The target is the head-tail connector protein from Thauera, or possibly one domain of it: MSPSLTDLKAFLRVTHDDDDALLTRLMGSALREALAWMDDARLPAVPGPAVEVDLPEDVVQGAFLLVQADYDGDPAKREGYRKAACSLLRPYSKVL

The starting antibody Fv, with heavy (HC) and light (LC) chains each numbered sequentially: VH: EVKLHQSGAELVNPGASVKISCKAPGYTSKLFAMEWVKQRPGHGLEWIGEITLDSGSTNYNEKFKDKATFTADTSSNTAYMQLSSLTSDDSAVYYCAKTPFDYWGQGTTVTVSS VL: DIELTQSPSSMYASLGERVTITCKASQDVRNFLNWFQQKPGKSPKTLIYHADRLDDGVPSRFSGSGSGQDYSLIISSLEFEDMGIYYCLQGFSRSVTFGGGTKLELK

Predicted starting complex, target first:
């Protein structure tokens, strides 16, 4: 699955375009965090500034939850979103 | 190593405009945005803004909103920054970087002559 | 804008010394805090992302810590090649901001 800004906005239920650049930046950071969970053998072959990424659907959903944790302004919800992200990312963990 | 390639140094007159290019290597991603950063000699780093390469959505630092204009050419994976109405305060090294700042261009020196 | 205050602005340290550089944000940046090294005439190089994650190829003597508004970059045992200027950056808010930098020189 190649994540898109459109898919992220649908996940977050964002219907406006005012935060497109911000959401792209937050998603970039979330993807780096999610990829840090993955076994080296399962990482994309060429991480680069413009590399198209085909990721497992669970990894993409995990990254979306990481963005949701920080884009939502409610600190009380952040830990719950991050725990949900961890559940999706754990099967891909470097530690088996 | 993969890195961003910026256009060459510019020596320009006050009041002129300059357009800096930043080319990413041969791949396109829907999650790609280009960051632009200014560094004056002997000073720190200052964020100018960002542009998404797929949609052209921009986000400017308010300080630079009347100075810088971003464009992108998705077919060539190239982002552009135009600086207008140049003054000596615009003399700096300008960097591009991939969001979230994990890869940087080599820098473009702009010198505004008196 | 979220202001980042780095301390110290410059320092001298000896080889093998433990070095700590701090970055204080005016607001919570949710660990969207990066650290960069810049050598004279070179582009910045990423060291730490997301407050405490080591970037690929960066020596393990570098580490990051902190949360909320208070973050630190640590060099456990200074090496000669570590001389340069260190910057923090926050990428949480709509406007990205940099710290003022910390110049690290050999004593």
């Amino acid at each position: 699955m190649s994540p898109s800004l459109t898919d992220l906005k649908a996940f977050l239920r964002v219907t406006h375009d005012d935060d497109d650049a911000l959401l792209t930046r937050l998603m970039g950071s979330a993807l780096r965090e999610a990829l840090a969970w993955m076994d080296d053998a399962r990482l994309p072959a060429v991480p680069g500034p413009a590399v198209e990424v085909d990721l497992p659907e669970d990894v993409v959903q995990g990254a979306f939850l990481l963005v949701q944790a920080d884009y939502d302004g409610d600190p009380a919800k952040r830990e719950g979103y991050r725990k949900a992200a961890c559940s999706l990312l754990r099967p891909y963990s470097k530690v088996l | 190593e993969v890195k961003l390639h910026q256009s060459g140094a510019e020596l320009v007159n006050p009041g002129a405009s300059v357009k800096i290019s930043c080319k990413a290597p041969g791949y396109t991603s829907k999650l790609f945005a280009m960051e632009w950063v200014k560094q004056r000699p002997g000073h720190g780093l200052e964020w100018i803004g960002e542009i998404t390469l797929d949609s052209g959505s921009t986000n400017y630092n308010e300080k630079f909103k009347d100075k810088a204009t971003f464009t992108a050419d998705t077919s060539s994976n190239t982002a552009y920054m135009q600086l207008s109405s140049l003054t000596s305060d615009d003399s700096a090294v300008y960097y591009c970087a991939k969001t979230p700042f994990d890869y940087w261009g080599q820098g473009t020196t702009v010198t505004v002559s008196s | 804008d979220i202001e980042l205050t780095q301390s110290p602005s410059s320092m001298y340290a000896s080889l093998g010394e433990r070095v700590t550089i701090t970055c204080k944000a005016s607001q919570d940046v949710r660990n969207f805090l990066n650290w960069f090294q810049q050598k004279p005439g070179k582009s910045p190089k990423t060291l730490i992302y997301h407050a405490d994650r080591l970037d690929d190829g960066v020596p393990s003597r570098f580490s990051g810590s902190g949360s909320g508004q208070d973050y630190s970059l640590i060099i456990s045992s200074l090496e000669f090649e570590d001389m340069g200027i260190y910057y923090c950056l926050q990428g949480f808010s709509r406007s990205v901001t940099f710290g003022g930098g910390t110049k690290l020189e050999l004593k």

All structures and binding effects described here are computed, not measured.

## Variant 1: CDR-H1 and CDR-L2

HC A33L with LC R53L ranks better than the starting design and becomes the parent. HC A33 touches only target T24, while leucine also reaches A21 and R25. LC 53 trades a salt bridge to target E33 for nonpolar contact with E33 and A36. Closer packing along this helix may explain the gain, though neither mutation is tested alone.

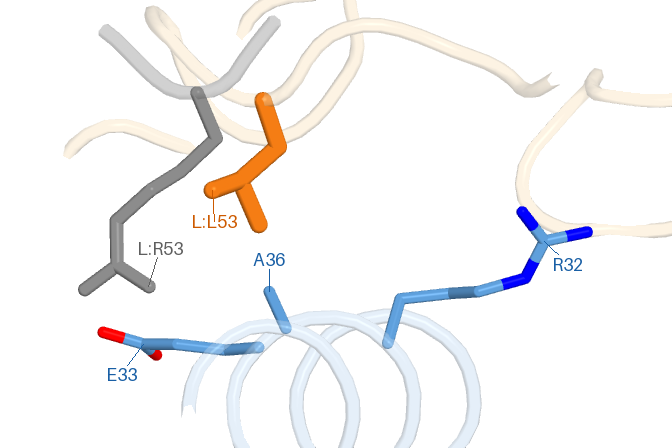
LC R53L beside target R32, E33 and A36, with the old side chain gray, the new one orange and target residues blue. The close-ups each come from a single predicted structure, whose polar contacts are dashed; only those that persist from model to model count as bonds in the text.

## Variant 2: CDR-H1 and CDR-H3

Predicted binding is reduced by HC L31Y/T99S/Y103R. The tyrosine at HC 31 adds hydrogen bonds to the backbone of target S4 and L5. However, serine only grazes target R25, where threonine sat against it, and arginine gives up the contact of HC Y103 with target P49. The lost packing may outweigh the new bonds.

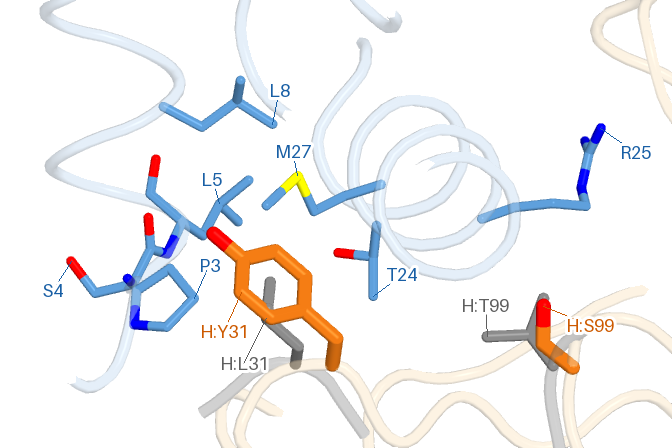
HC L31Y/T99S near target P3, S4, L5, T24 and R25.

## Variant 3: CDR-H2 and CDR-L1

HC L53P with LC F32Q is predicted to bind more tightly, and both mutations are carried forward. Neither residue at HC 53 holds a contact with the target. LC F32 lies against target L26, S29 and D70; glutamine keeps the L26 contact and hydrogen-bonds to the other two, which plausibly suits this partly polar patch. Nearby, LC R30 exchanges its salt bridge with target D70 for bonds to the backbone of A69, D70 and D72.

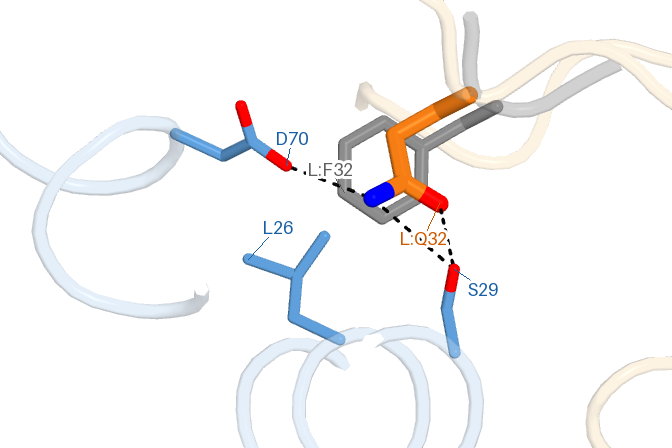
LC F32Q with target L26, S29 and D70.

## Variant 4: CDR-H1

HC T28P/K30R ranks about level with the parent, which stays. Proline, like threonine, only brushes target A50. Arginine turns a faint contact with target E52 into a salt bridge, but such pairs often earn little at an interface's edge, where water competes.

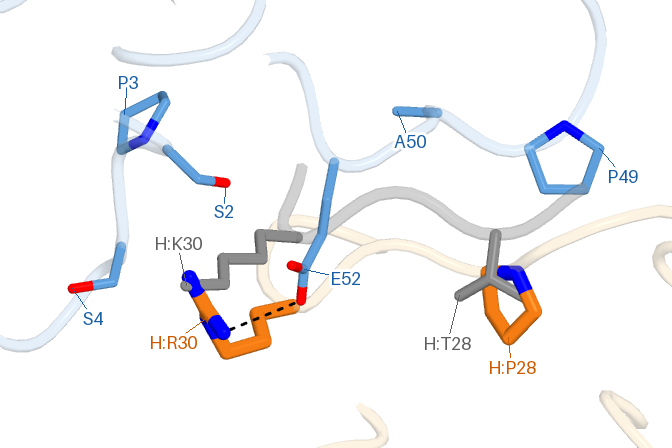
HC T28P/K30R near target P49, A50 and E52.

## Variant 5: CDR-H1 and the LC framework

With HC L31I and LC Y49A, predicted binding is essentially unchanged. Isoleucine keeps leucine's contact with target M27 and adds P3, S4 and L5. Alanine still touches target R32, as tyrosine did, although HC P100 and D102 lose their packing against that arginine. Gains and losses may cancel.

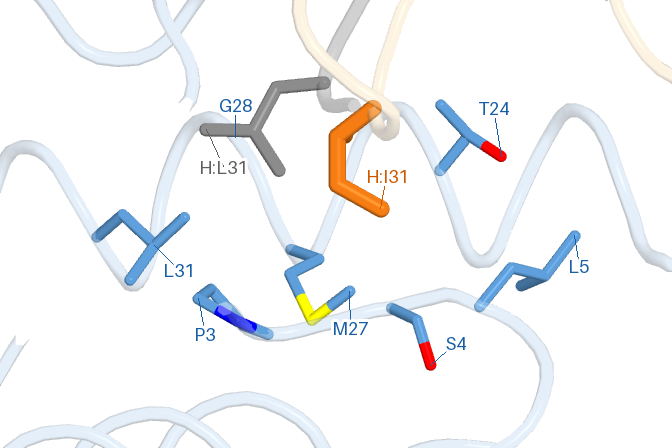
HC L31I among target P3, S4, L5 and M27.

## Variant 6: CDR-H2 and CDR-L2

HC S57D with LC D55G ranks much the same as the parent. Aspartate replaces a glancing serine contact with a like charge near target D20, and glycine removes a salt bridge to target R32. Both look unfavorable, and a new contact between HC N59 and target A21 hardly explains why they are tolerated.

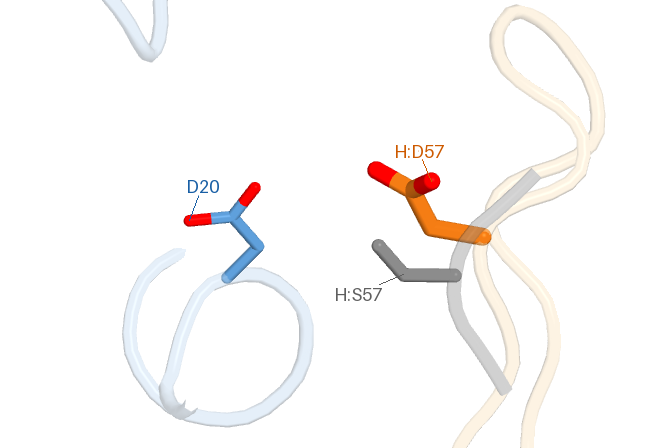
HC S57D next to target D20.

## Variant 7: CDR-H1 and CDR-L2

HC L33A with LC L53R, a return to the starting residues, ranks worse. Alanine loses target A21 and R25, keeping only T24. Arginine regains the salt bridge to target E33 but brings its charge close to target R82. This supports the leucines as a pair, without showing which matters more.

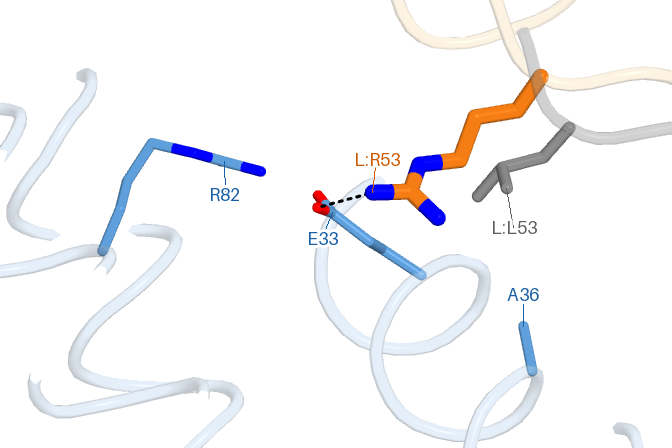
LC L53R with target E33, A36 and R82.

## Variant 8: CDR-H1 and CDR-L1

Predicted binding holds steady with HC F32Y and LC R30T. Either ring at HC 32 just grazes target T24. Threonine gives up arginine's bonds to the target backbone, but it hydrogen-bonds to D70 and removes a positive charge beside target R78, perhaps an even trade.

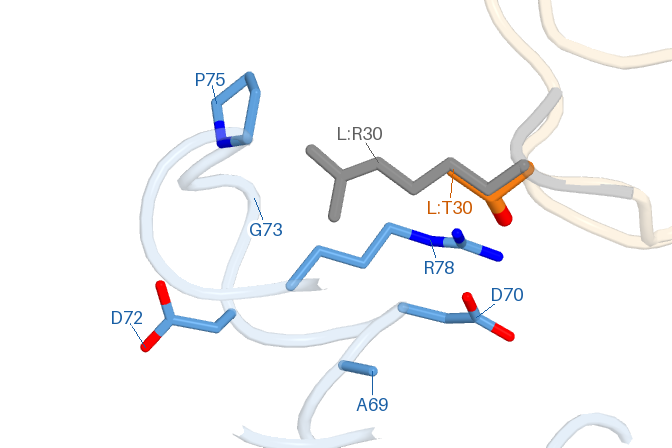
LC R30T near target A69, D70, D72 and R78.

## Variant 9: CDR-H1 and CDR-L1

HC L31F with LC R30L is predicted to bind more weakly. Phenylalanine spreads beyond target M27 to P3, S4, L5, L8 and T24, yet this is the second aromatic at HC 31 to appear in a poorer variant. LC L30 still touches target D70 and R78, but its side chain cannot hydrogen-bond as arginine and threonine do. Either mutation could be responsible.

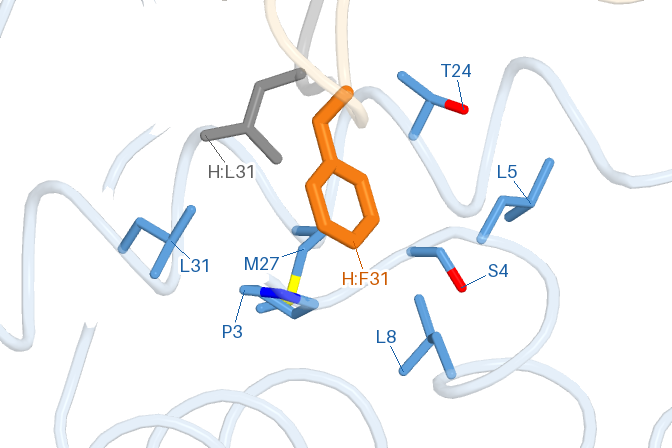
HC L31F among target P3, S4, L5, L8, T24 and M27.

## Variant 10: CDR-H1 and CDR-L3

HC F32D with LC V96E ranks far worse. Glutamate keeps valine's contact with target R25 and adds a salt bridge, while aspartate loses the ring's light touch on target T24. The pose shifts, and CDR-H3 loses packing against target S29 and R32. Putting charges into nonpolar positions may cost more than the bridge returns.

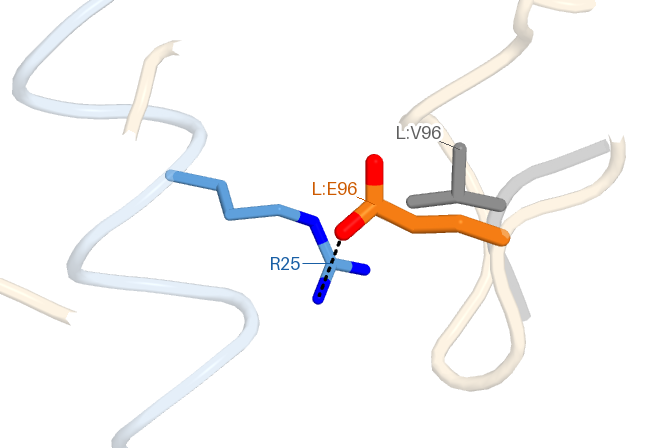
LC V96E beside target R25.

## Variant 11: CDR-L1 and the LC framework

LC N31Q/Y49R leaves predicted binding about where it was. The longer glutamine hydrogen-bonds to target R78, which asparagine only brushed. Arginine keeps tyrosine's contact with target R32 but sets like charges together, and the salt bridge from LC D55 to R32 disappears. These effects may offset each other.

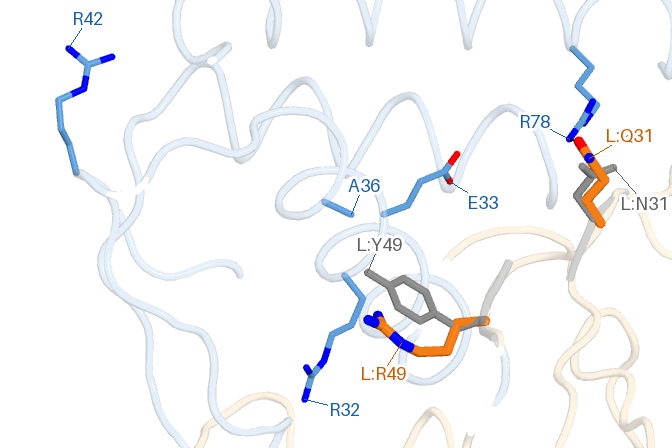
LC N31Q/Y49R near target R32, E33 and R78.

## Variant 12: CDR-H1 and CDR-L3

HC T28G with LC G91A ranks alongside the parent. HC 28 remains only loosely in touch around target A50. LC 91 keeps its backbone hydrogen bond to target R25, and the added methyl rests against that arginine, so there appears to be room for a small side chain.

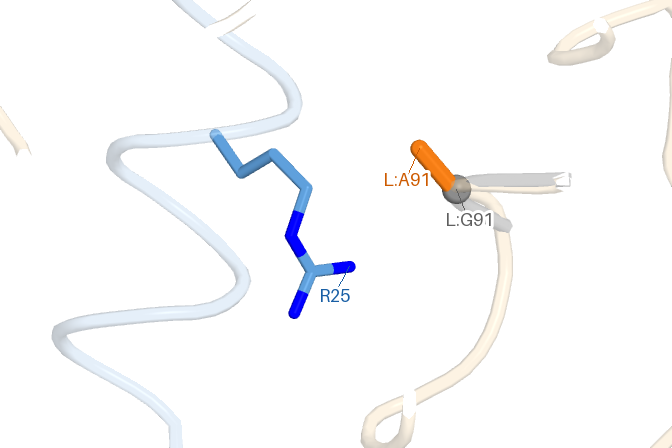
LC G91A against target R25.

## Variant 13: CDR-H1 and CDR-L2

For HC Y27W with LC D56T, predicted binding is effectively unchanged. Tyrosine skims target P49 and A50, and the larger tryptophan skims only A50. LC 56 has no lasting target contact before or after, so both positions seem peripheral in this pose.

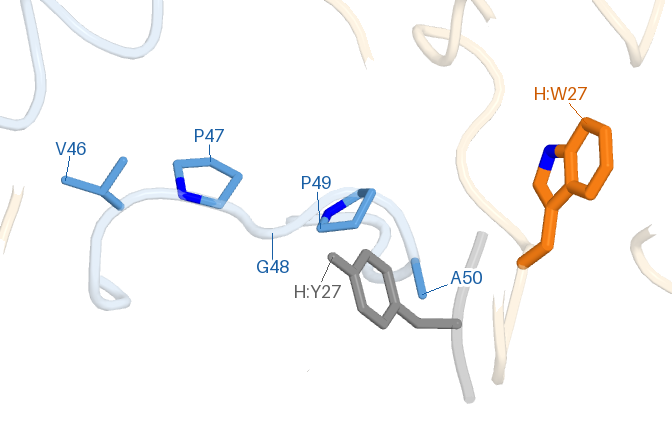
HC Y27W near target P49 and A50.

## Variant 14: CDR-H1 and the LC framework

HC G26D with LC Y49N ranks neither better nor worse. Aspartate comes just within reach of target A50, where glycine made no contact. Asparagine takes over tyrosine's place against target R32. After alanine and arginine, this again suggests that LC 49 needs no ring.

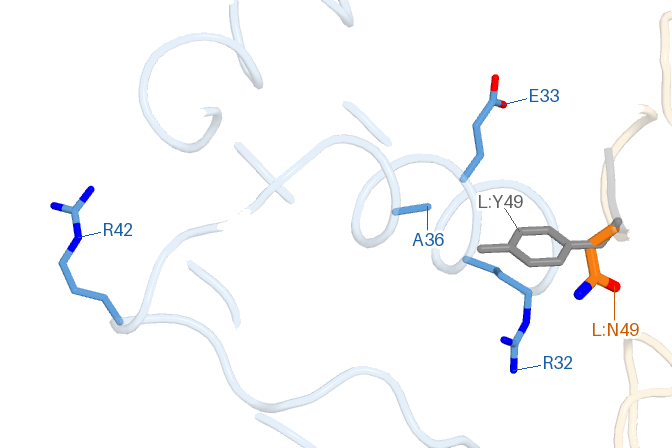
LC Y49N with target R32, E33 and A36.

## Variant 15: CDR-H2 and CDR-L3

Predicted binding is sharply reduced by HC E50R with LC G91Y. The complex cannot be placed reliably, so its contacts are unknown. In the parent, both positions hold target R25: HC E50 by a salt bridge and LC G91 through its backbone. Reversing the charge and adding a bulky ring could each disrupt that grip.

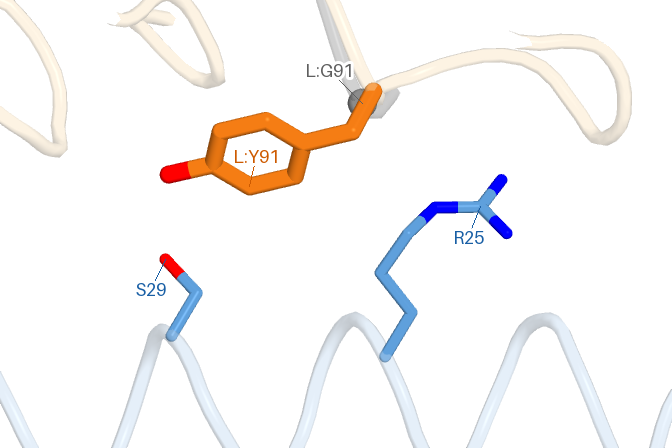
LC G91Y, laid onto the parent's pose, near target R25 and S29.

## Variant 16: CDR-H1 and CDR-L3

HC G26P with LC G91R ranks far worse than the parent. HC 26 stays clear of the target. Arginine retains the backbone bond to target R25 and adds a hydrogen bond to S29, but HC P100 loses contact with target S29 and R32. Crowding at LC 91 would fit the results with alanine and tyrosine, though proline could also strain its own loop.

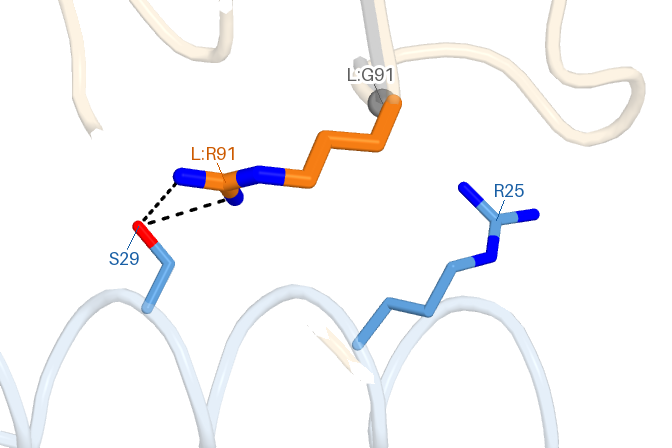
LC G91R with target R25 and S29.

## Variant 17: CDR-H1 and CDR-L3

HC S29F with LC S93G/S95T improves predicted binding, and all three are kept. HC 29 loses its faint contact with target V51, LC 93 keeps its backbone bond to target R25, and LC 95 stays off the target. The pose shifts: HC T28 and L31 meet target V53 and HC F32 meets G28, while some contacts with target A21 and M27 are lost. The new side chains do not explain the gain directly; they may act through loop shape.

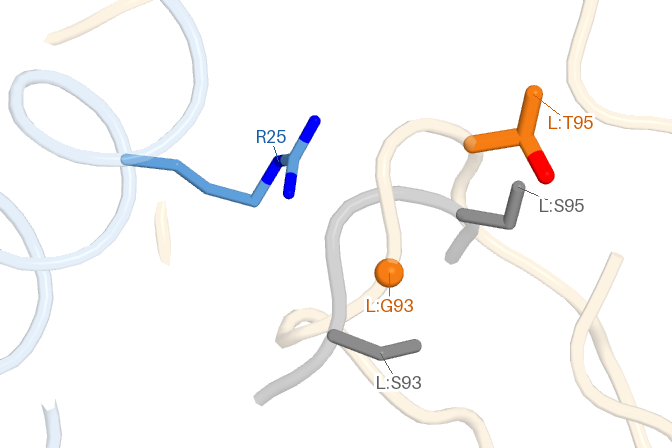
LC S93G/S95T near target R25.

## What this target wants

Variant 17 is the best design overall and ranks far better than the start, with a confidently predicted interface. It carries HC S29F/A33L/L53P and LC F32Q/R53L/S93G/S95T.

Its sequence is: VH: EVKLHQSGAELVNPGASVKISCKAPGYTFKLFLMEWVKQRPGHGLEWIGEITPDSGSTNYNEKFKDKATFTADTSSNTAYMQLSSLTSDDSAVYYCAKTPFDYWGQGTTVTVSS VL: DIELTQSPSSMYASLGERVTITCKASQDVRNQLNWFQQKPGKSPKTLIYHADLLDDGVPSRFSGSGSGQDYSLIISSLEFEDMGIYYCLQGFGRTVTFGGGTKLELK

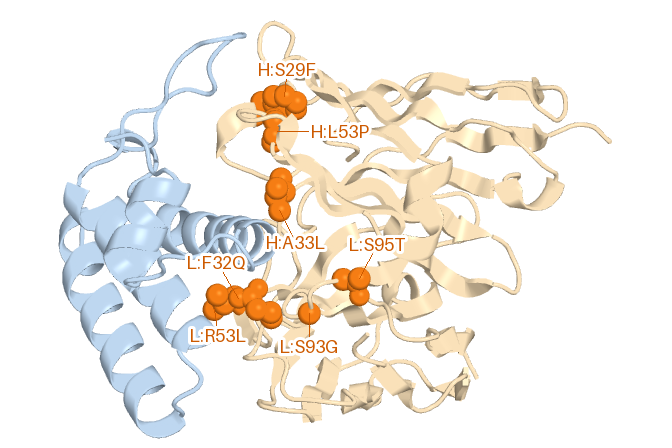
The final complex, with the target pale blue, the binder pale orange and side chains that differ from the start as orange spheres.

The predictions favor a binder built around two target arginines. R25 pairs with acidic HC E50, bonds to the backbone of LC 91, 93 and 94, and is flanked by nonpolar HC L33 and LC V96. R32 meets HC P100 and the aspartates HC D102, LC D55 and LC D56, although the LC acids appear individually replaceable.

Around these anchors, the favored designs pair leucine at HC 33 with leucine at LC 53, beside target T24 and E33 respectively. They offer hydrogen-bonding side chains at LC 30 and 32 toward target D70, and keep an aliphatic residue at HC 31 and a ring at HC 32. LC 49 and HC 26 to 28 appear to allow some variety.

Judging from mutations made in combination, the predictions argue against anything large at LC 91, a positive charge at HC 50, acids at HC 32 and LC 96 together, and aromatics at HC 31. An added salt bridge or hydrogen bond is no guarantee of tighter predicted binding, especially when packing along the target's central helix is lost.